The target was an MPN domain-containing protein from Parcubacteria group bacterium 21-54-25.

Target sequence: MSEKREVFRRVETDGPCTAIRELTPDEVIGEAKRIIKARFRRGRRIAQPRDAEDYLILTLGDREQEVFSCLYLDQRHRVISCDLMAFGTLAEARVYPREIVKRAILYNASSIIFAHNHPSGVAEPSKDDEALTRRLSDALRLIDVRVLDHFVVGGGETVTFAERGLL

Starting minibinder sequence: HRRRRRRRRRRRLRRRARRLRRYRPQLRRLRYLLVTLLRRGPPHAMSPKQRRILRRLLKFVPREMPRVAREIRVLRRLLRRAAR

The predicted pose of the binder on its target:
Amino acid sequence: MSEKREVFRRVETDGPCTAIRELTPDEVIGEAKRIIKARFRRGRRIAQPRDAEDYLILTLGDREQEVFSCLYLDQRHRVISCDLMAFGTLAEARVYPREIVKRAILYNASSIIFAHNHPSGVAEPSKDDEALTRRLSDALRLIDVRVLDHFVVGGGETVTFAERGLL
Amino acid sequence: HRRRRRRRRRRRLRRRARRLRRYRPQLRRLRYLLVTLLRRGPPHAMSPKQRRILRRLLKFVPREMPRVAREIRVLRRLLRRAAR
């Protein structure tokens, strides 16, 4: 029993996985989250907003509450930080522009990607989402931080403002 | 001053290259896990949300592998220039 668990844990090399037992969906998703989050925190380059899609789906896609997040980028479009800024519906103005701007300055960010999820699984932007994005973009423009896109995440799918012509 | 700046740049480039070389086998392992799970996993043990996430991950790895390979080649070129 313990010998098989040791062999199972030993898959850390360049070669194929040698796991003895089959992993569950949650275990595989957890491993993917670990690998992808570590890459993002080590300054992965985002050449276009879609490059962040898989990370955002993993981070936000299975949440039961709405979460608004900001992906801060440097001048070379590398990830500085992905911060969860607010919980609850975006219509309730719990997203504080002052905090988003303060972190953009602290990080010396040159651009930002917004993201939030719809627990319903429907990845359609609302009018409240559009109004919030405009307000935040205006505030960030004053400090020369460009909003590149806003992702709406619904159950493993995404829609972006750029795709819908809302930027 | 100039020699110190060149050494710091080379160290940064080497660290980044090492991290990317470690990332590639992790991606290969992830692809293996995804293929194995999706071929043999019982359907009732996987929610529709989980299945969509796993399928998206299966598409992610083939997209990410050539990007990582390209970045490693760029870093190797920069390291060769820094050694001159």

All structures and effects on binding were computed rather than measured.

## Variant 1: R12M

R12M, in the binder's first helix, ranked level with the starting design, which remained the baseline. R12 had sat near the like-charged target R76, whereas methionine made no lasting contact. Removing this possible repulsion brought no evident benefit.

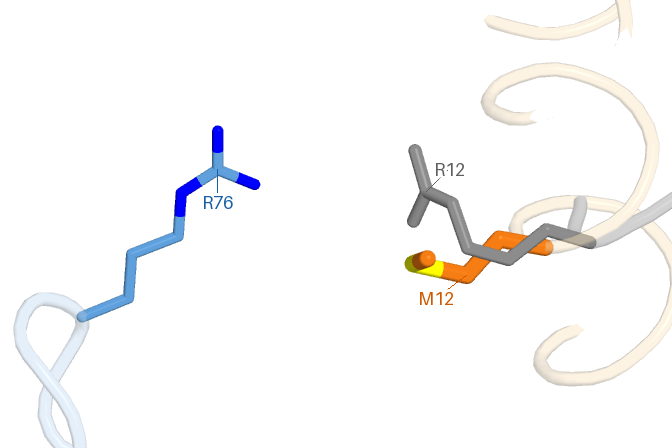
R12M beside target R76, with the old side chain in gray, the new in orange and the target residue in blue. In every panel, a dashed line is a polar contact in that particular model; only those that persist from model to model count as bonds in the text.

## Variant 2: L20R, R52Y, R56L, R67W

Combining L20R in the first helix with R52Y, R56L and R67W in the second ranked far lower. Binder R56 and R67 had formed salt bridges with target E53 and D51, respectively, while L20 grazed target R39 and R52 grazed target G155. The variant could not be placed reliably on the target, and no single substitution could be blamed.

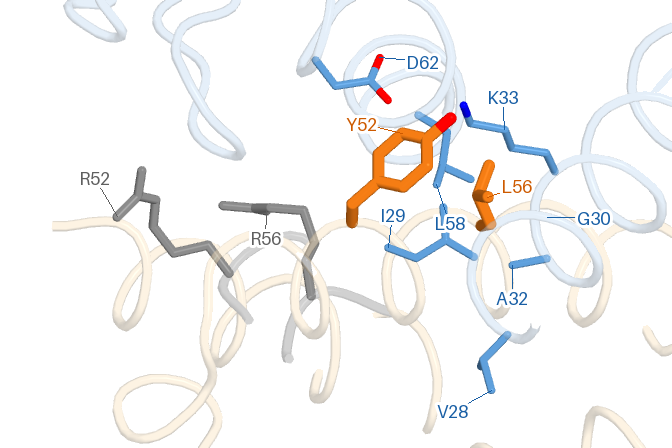
R56L and R52Y laid onto the earlier pose, with target residues including I29, K33, L58 and D62.

## Variant 3: L37Q

L37Q, in the first helix, left the ranking essentially unchanged and was not kept. Glutamine preserved leucine's contacts with target P25 and V28 and added a hydrogen bond to the backbone of target L23. The site apparently tolerated a polar group on a side chain long enough to maintain the packing.

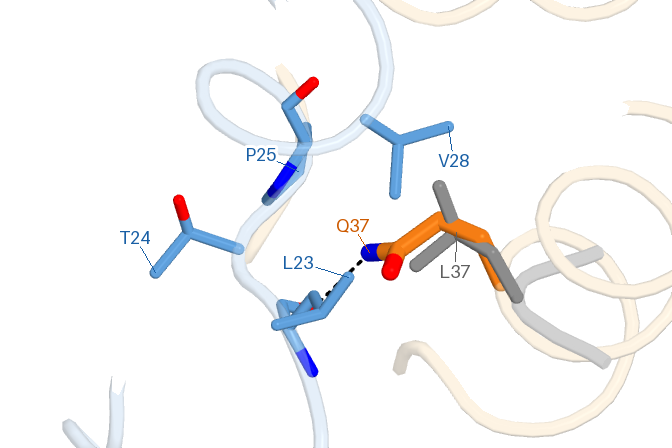
L37Q with target L23, T24, P25 and V28.

## Variant 4: R56V

R56V, in the second helix, was predicted to bind better and became the baseline. Arginine had lain against target I57, with a salt bridge to E53 and a hydrogen bond to the G156 backbone. Valine gave up the polar interactions and rested on target I57 and L58. A compact nonpolar group probably suited this hydrophobic patch better than a long, charged one.

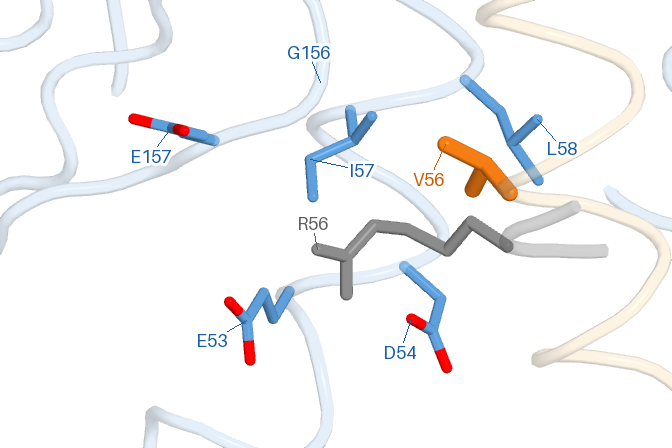
R56V with target residues including E53, I57, L58 and G156.

## Variant 5: Y32V

The first-helix substitution Y32V ranked alongside the baseline and was not retained. Tyrosine had no persistent target contact. Valine reached target I20, as did binder L33 and T36, while binder R16 lost its packing against target R78. The added hydrophobic contact gave no net advantage.

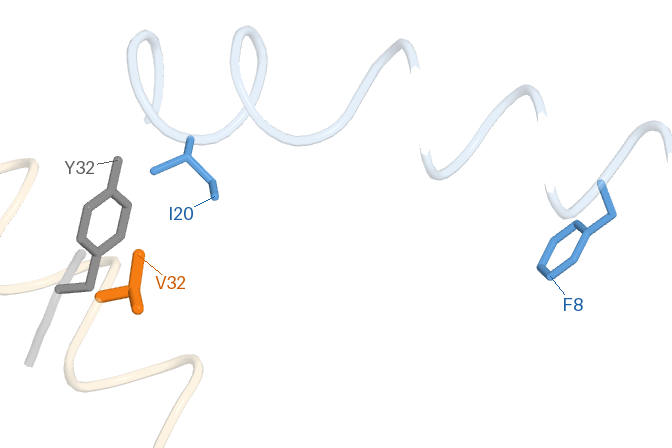
Y32V with target F8 and I20.

## Variant 6: L57D

With L57D in the second helix, the design was predicted to bind far worse. Leucine had nestled against target A32 and L58, and the aspartate variant had no dependable pose. The likely cause was the cost of stripping water from a carboxylate to place it against a nonpolar surface.

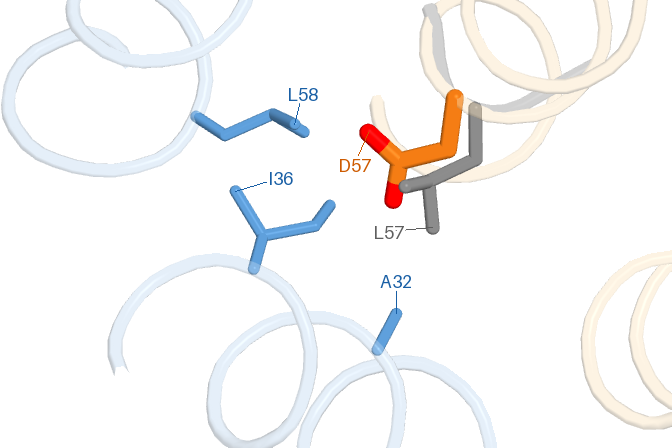
L57D laid onto the earlier pose, with target A32, I36 and L58.

## Variant 7: Q26M, L30Y, F60M, E64Q

Q26M and L30Y in the first helix, together with F60M and E64Q in the second, ranked far below the baseline. Binder Q26 had contacted target I35, L30 had met A32, F60 had lain on I36 and D54, and E64 had paired with R44. The variant's placement was uncertain. Tyrosine may have crowded target A32, and glutamine could not keep the salt bridge, but neither effect was isolated.

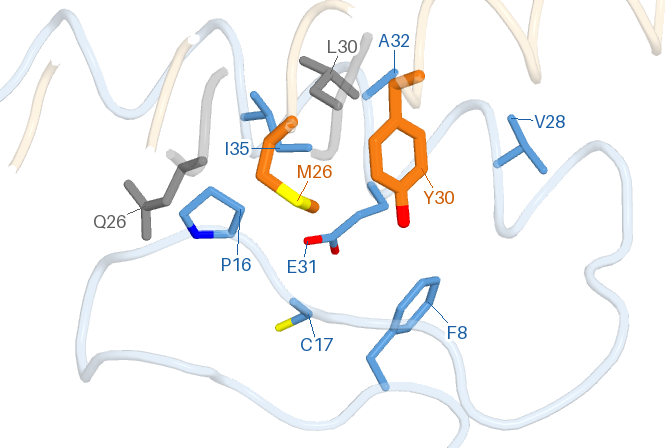
L30Y and Q26M with target residues including V28, E31, A32 and I35.

## Variant 8: F60Y

F60Y, in the second helix, made no appreciable difference to predicted binding, so phenylalanine stayed. Both rings lay against target I36 and D54, suggesting that the site accommodated the hydroxyl without gaining from it.

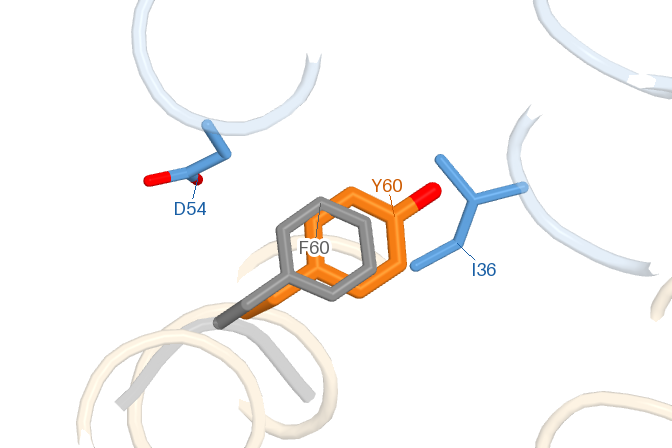
F60Y with target I36 and D54.

## Variant 9: R40K

The ranking also held steady for R40K, late in the first helix, and arginine was retained. Neither side chain consistently engaged the target in these models, and the substitution conserved the positive charge.

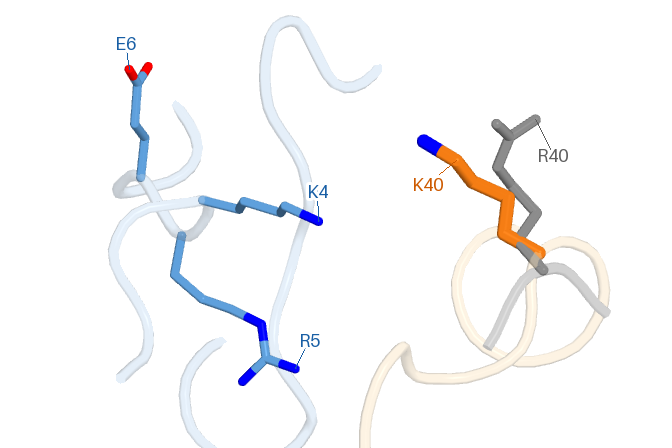
R40K with target K4, R5 and E6.

## Variant 10: R67V

R67V, in the second helix, ranked higher and was carried forward with R56V. In the baseline, binder R67 sat near target R44 and no longer showed its original salt bridge to target D51. Valine only brushed R44, so the gain probably came from relieving charge repulsion rather than from new packing.

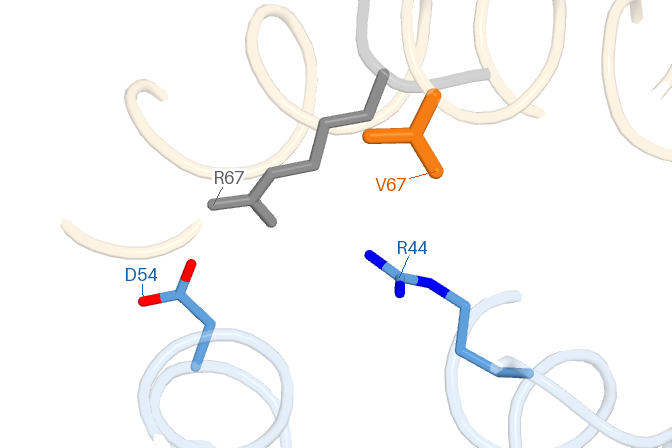
R67V with target R44 and D54.

## Variant 11: L30M, R63K, E64D, E71Y

Far worse binding was predicted for L30M in the first helix combined with R63K, E64D and E71Y in the second. Binder L30 had touched target A32, and salt bridges had joined binder R63 to target D54, E64 to R44, and E71 to R39 and R78. No reliable complex emerged. Lysine and aspartate preserved charge but shortened reach, while tyrosine removed a charge; any of these changes, or the methionine, could have contributed.

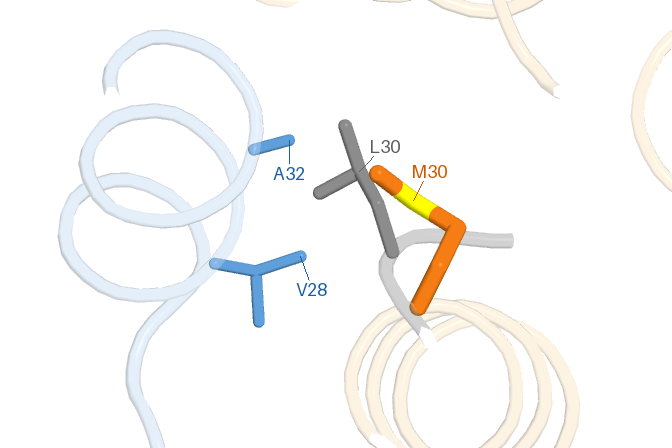
L30M with target V28 and A32.

## Variant 12: F60N

F60N, in the second helix, ranked lower. The baseline's phenylalanine had contacted target I36, F40 and D54. Asparagine still met I36 and hydrogen-bonded to D54 but lost F40. The binder also shifted, separating its R19 from target R42 and breaking its R29 salt bridge with target E31. Since tyrosine had been tolerated, an aromatic ring seemed more useful here than the added hydrogen bond.

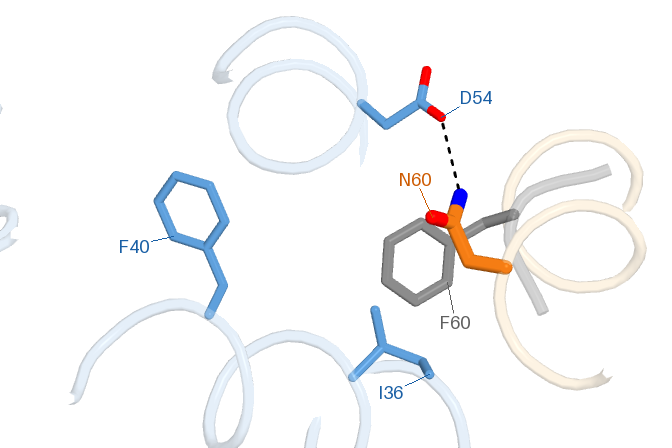
F60N with target I36, F40 and D54.

## Variant 13: R19M, L20I, L54K, E64V

A variant carrying R19M and L20I in the first helix and L54K and E64V in the second ranked far lower. Binder R19 had leaned on target R42, L20 had skimmed R39, L54 had covered I29, and E64 had bridged to R44. Placing a charge beside target I29 and removing the salt bridge were plausible liabilities, but the variant gave no trustworthy pose in which to examine them.

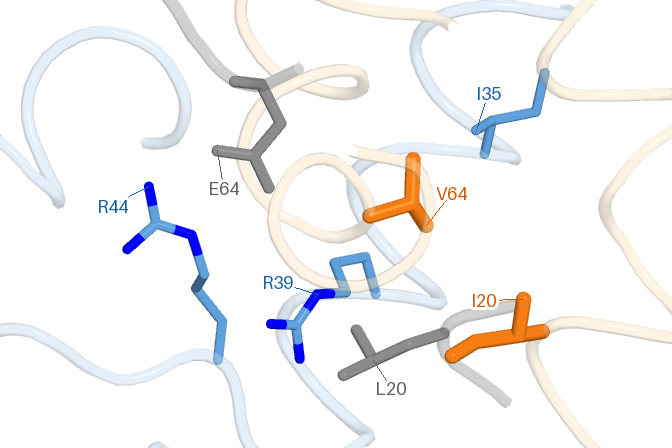
E64V and L20I laid onto the earlier pose, with target I35, R39 and R44.

## Variant 14: R19F, T36A, L57A, R63Y

R19F and T36A in the first helix, with L57A and R63Y in the second, were predicted to bind better, and all entered the baseline. Binder F19 kept the contact with target R42 without arginine's like charge. Y63 replaced a salt bridge to target D54 with hydrogen bonds to target Q48 and D51 and packing against R50.

Both alanines gave up contact: binder A36 no longer reached target F8, and A57 only grazed target A32 and I36. Elsewhere, binder Y23 gained a hydrogen bond to the backbone of target I35 and Q26 gained one to target R34, while binder L34 and L54 lost their packing on target V28 and I29. No single substitution could be credited, although the contrast with L57D suggested that position 57 tolerated lost bulk better than a negative charge.

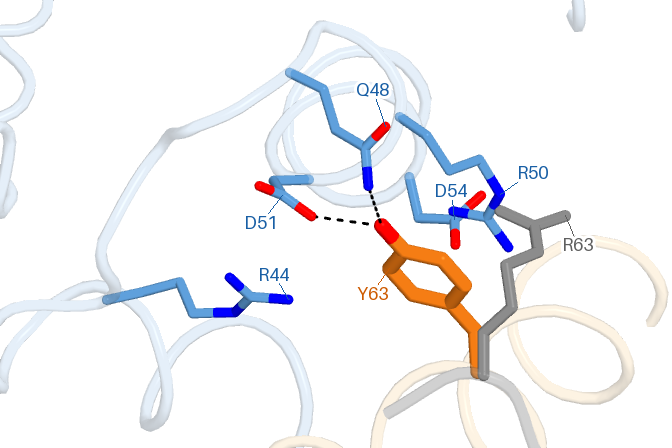
R63Y with target R44, Q48, R50, D51 and D54.

## Variant 15: F19I, L27P, K49R, R52K

The ranking fell sharply with F19I and L27P in the first helix and K49R and R52K in the second. Binder F19 had contacted target R42, and K49 had met target D62. Binder R52 had formed a salt bridge with D62 while lying along target I57, G155 and G156. Although binder L27 had only marginal contact with target I35, proline there may have disrupted the helix. The simultaneous changes and an unresolved pose left the cause uncertain.

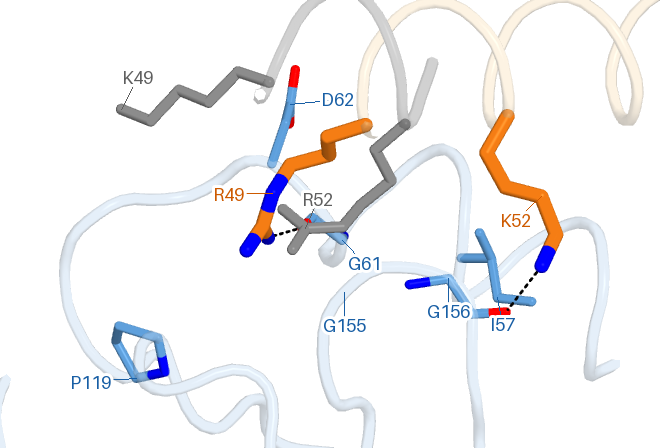
R52K and K49R with target residues including I57, D62, G155 and G156.

## Variant 16: Y32V

Y32V, repeated on the updated baseline, again ranked about the same and was not adopted. Tyrosine lightly touched target F8, and valine made no stable contact this time. This first-helix position appeared peripheral in both backgrounds.

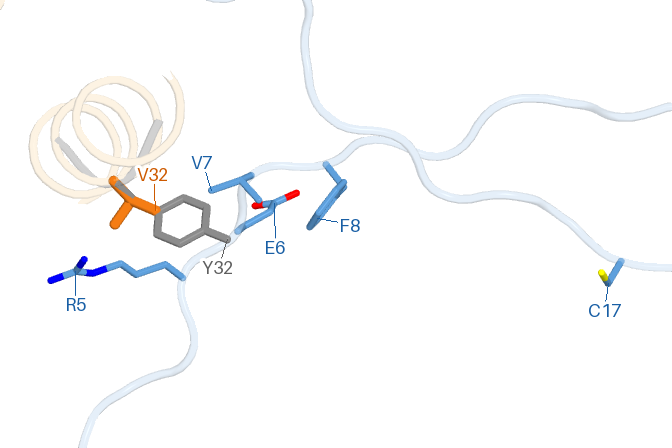
Y32V with target residues including V7, F8 and C17.

## Variant 17: M65G

M65G, in the second helix, was predicted to bind far worse. Neither residue had a sustained target contact, so direct interactions did not explain the result. The pose moved: binder F19 left target R42, while binder I53 gained contact with target G61 and D62. Glycine may have destabilized the helix or removed internal packing that positioned the binding face.

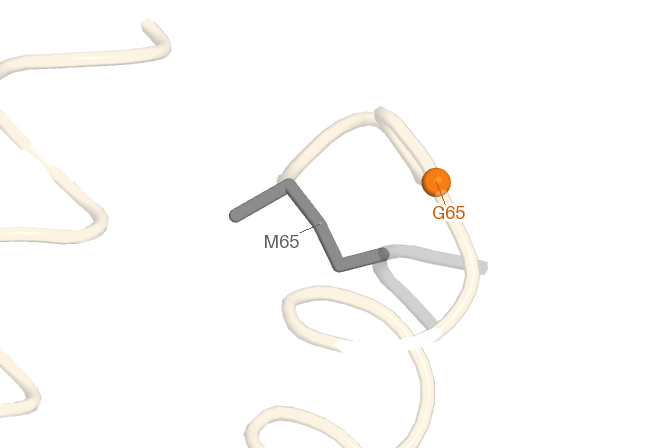
M65G with the old binder laid onto the new pose and no target residue close enough to be drawn.

## Final design and target preferences

The best design was variant 14, which carried R19F, T36A, R56V, L57A, R63Y and R67V. It ranked far higher than the start and had a confidently predicted interface.

Final sequence: HRRRRRRRRRRRLRRRARFLRRYRPQLRRLRYLLVALLRRGPPHAMSPKQRRILRVALKFVPYEMPVVAREIRVLRRLLRRAAR

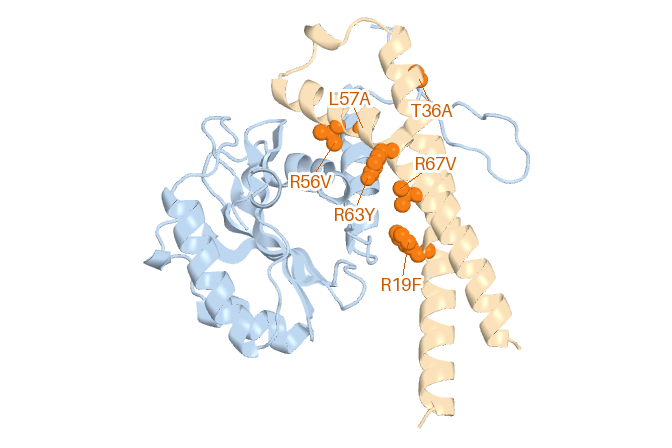
The final complex, with the target in pale blue, the binder in pale orange and side chains that differ from the start as orange spheres.

The predictions favored a nonpolar center, with binder L30, L33, L37, M46 and I53 covering the target surface formed by P25, V28, I29, A32 and I35. A compact hydrophobic residue suited binder position 56, against target I57 and L58, and an aromatic ring suited position 60, against target I36. Position 57 accommodated leucine or, with accompanying substitutions, alanine, and position 37 also accepted glutamine.

Around this center, the favored design matched the target's charges. Binder E64 and E71 faced the basic patch of target R39, R44 and R78, beside which valine was preferred to arginine at binder position 67. Binder R29, R40 and R52 paired with target E31, E22 and D62, respectively. Binder Y23, Q26, Q50 and Y63 supplied hydrogen bonds and F19 lay against target R42, although F19 and Y63 were supported only as part of a combination.

The predictions argued against aspartate at binder position 57, a small polar residue at 60, and glycine at 65, even though that position did not contact the target. Less certainly, because these changes occurred only in combinations, they also disfavored replacing binder L30 or E64, placing a charge at 54, and introducing proline within a helix.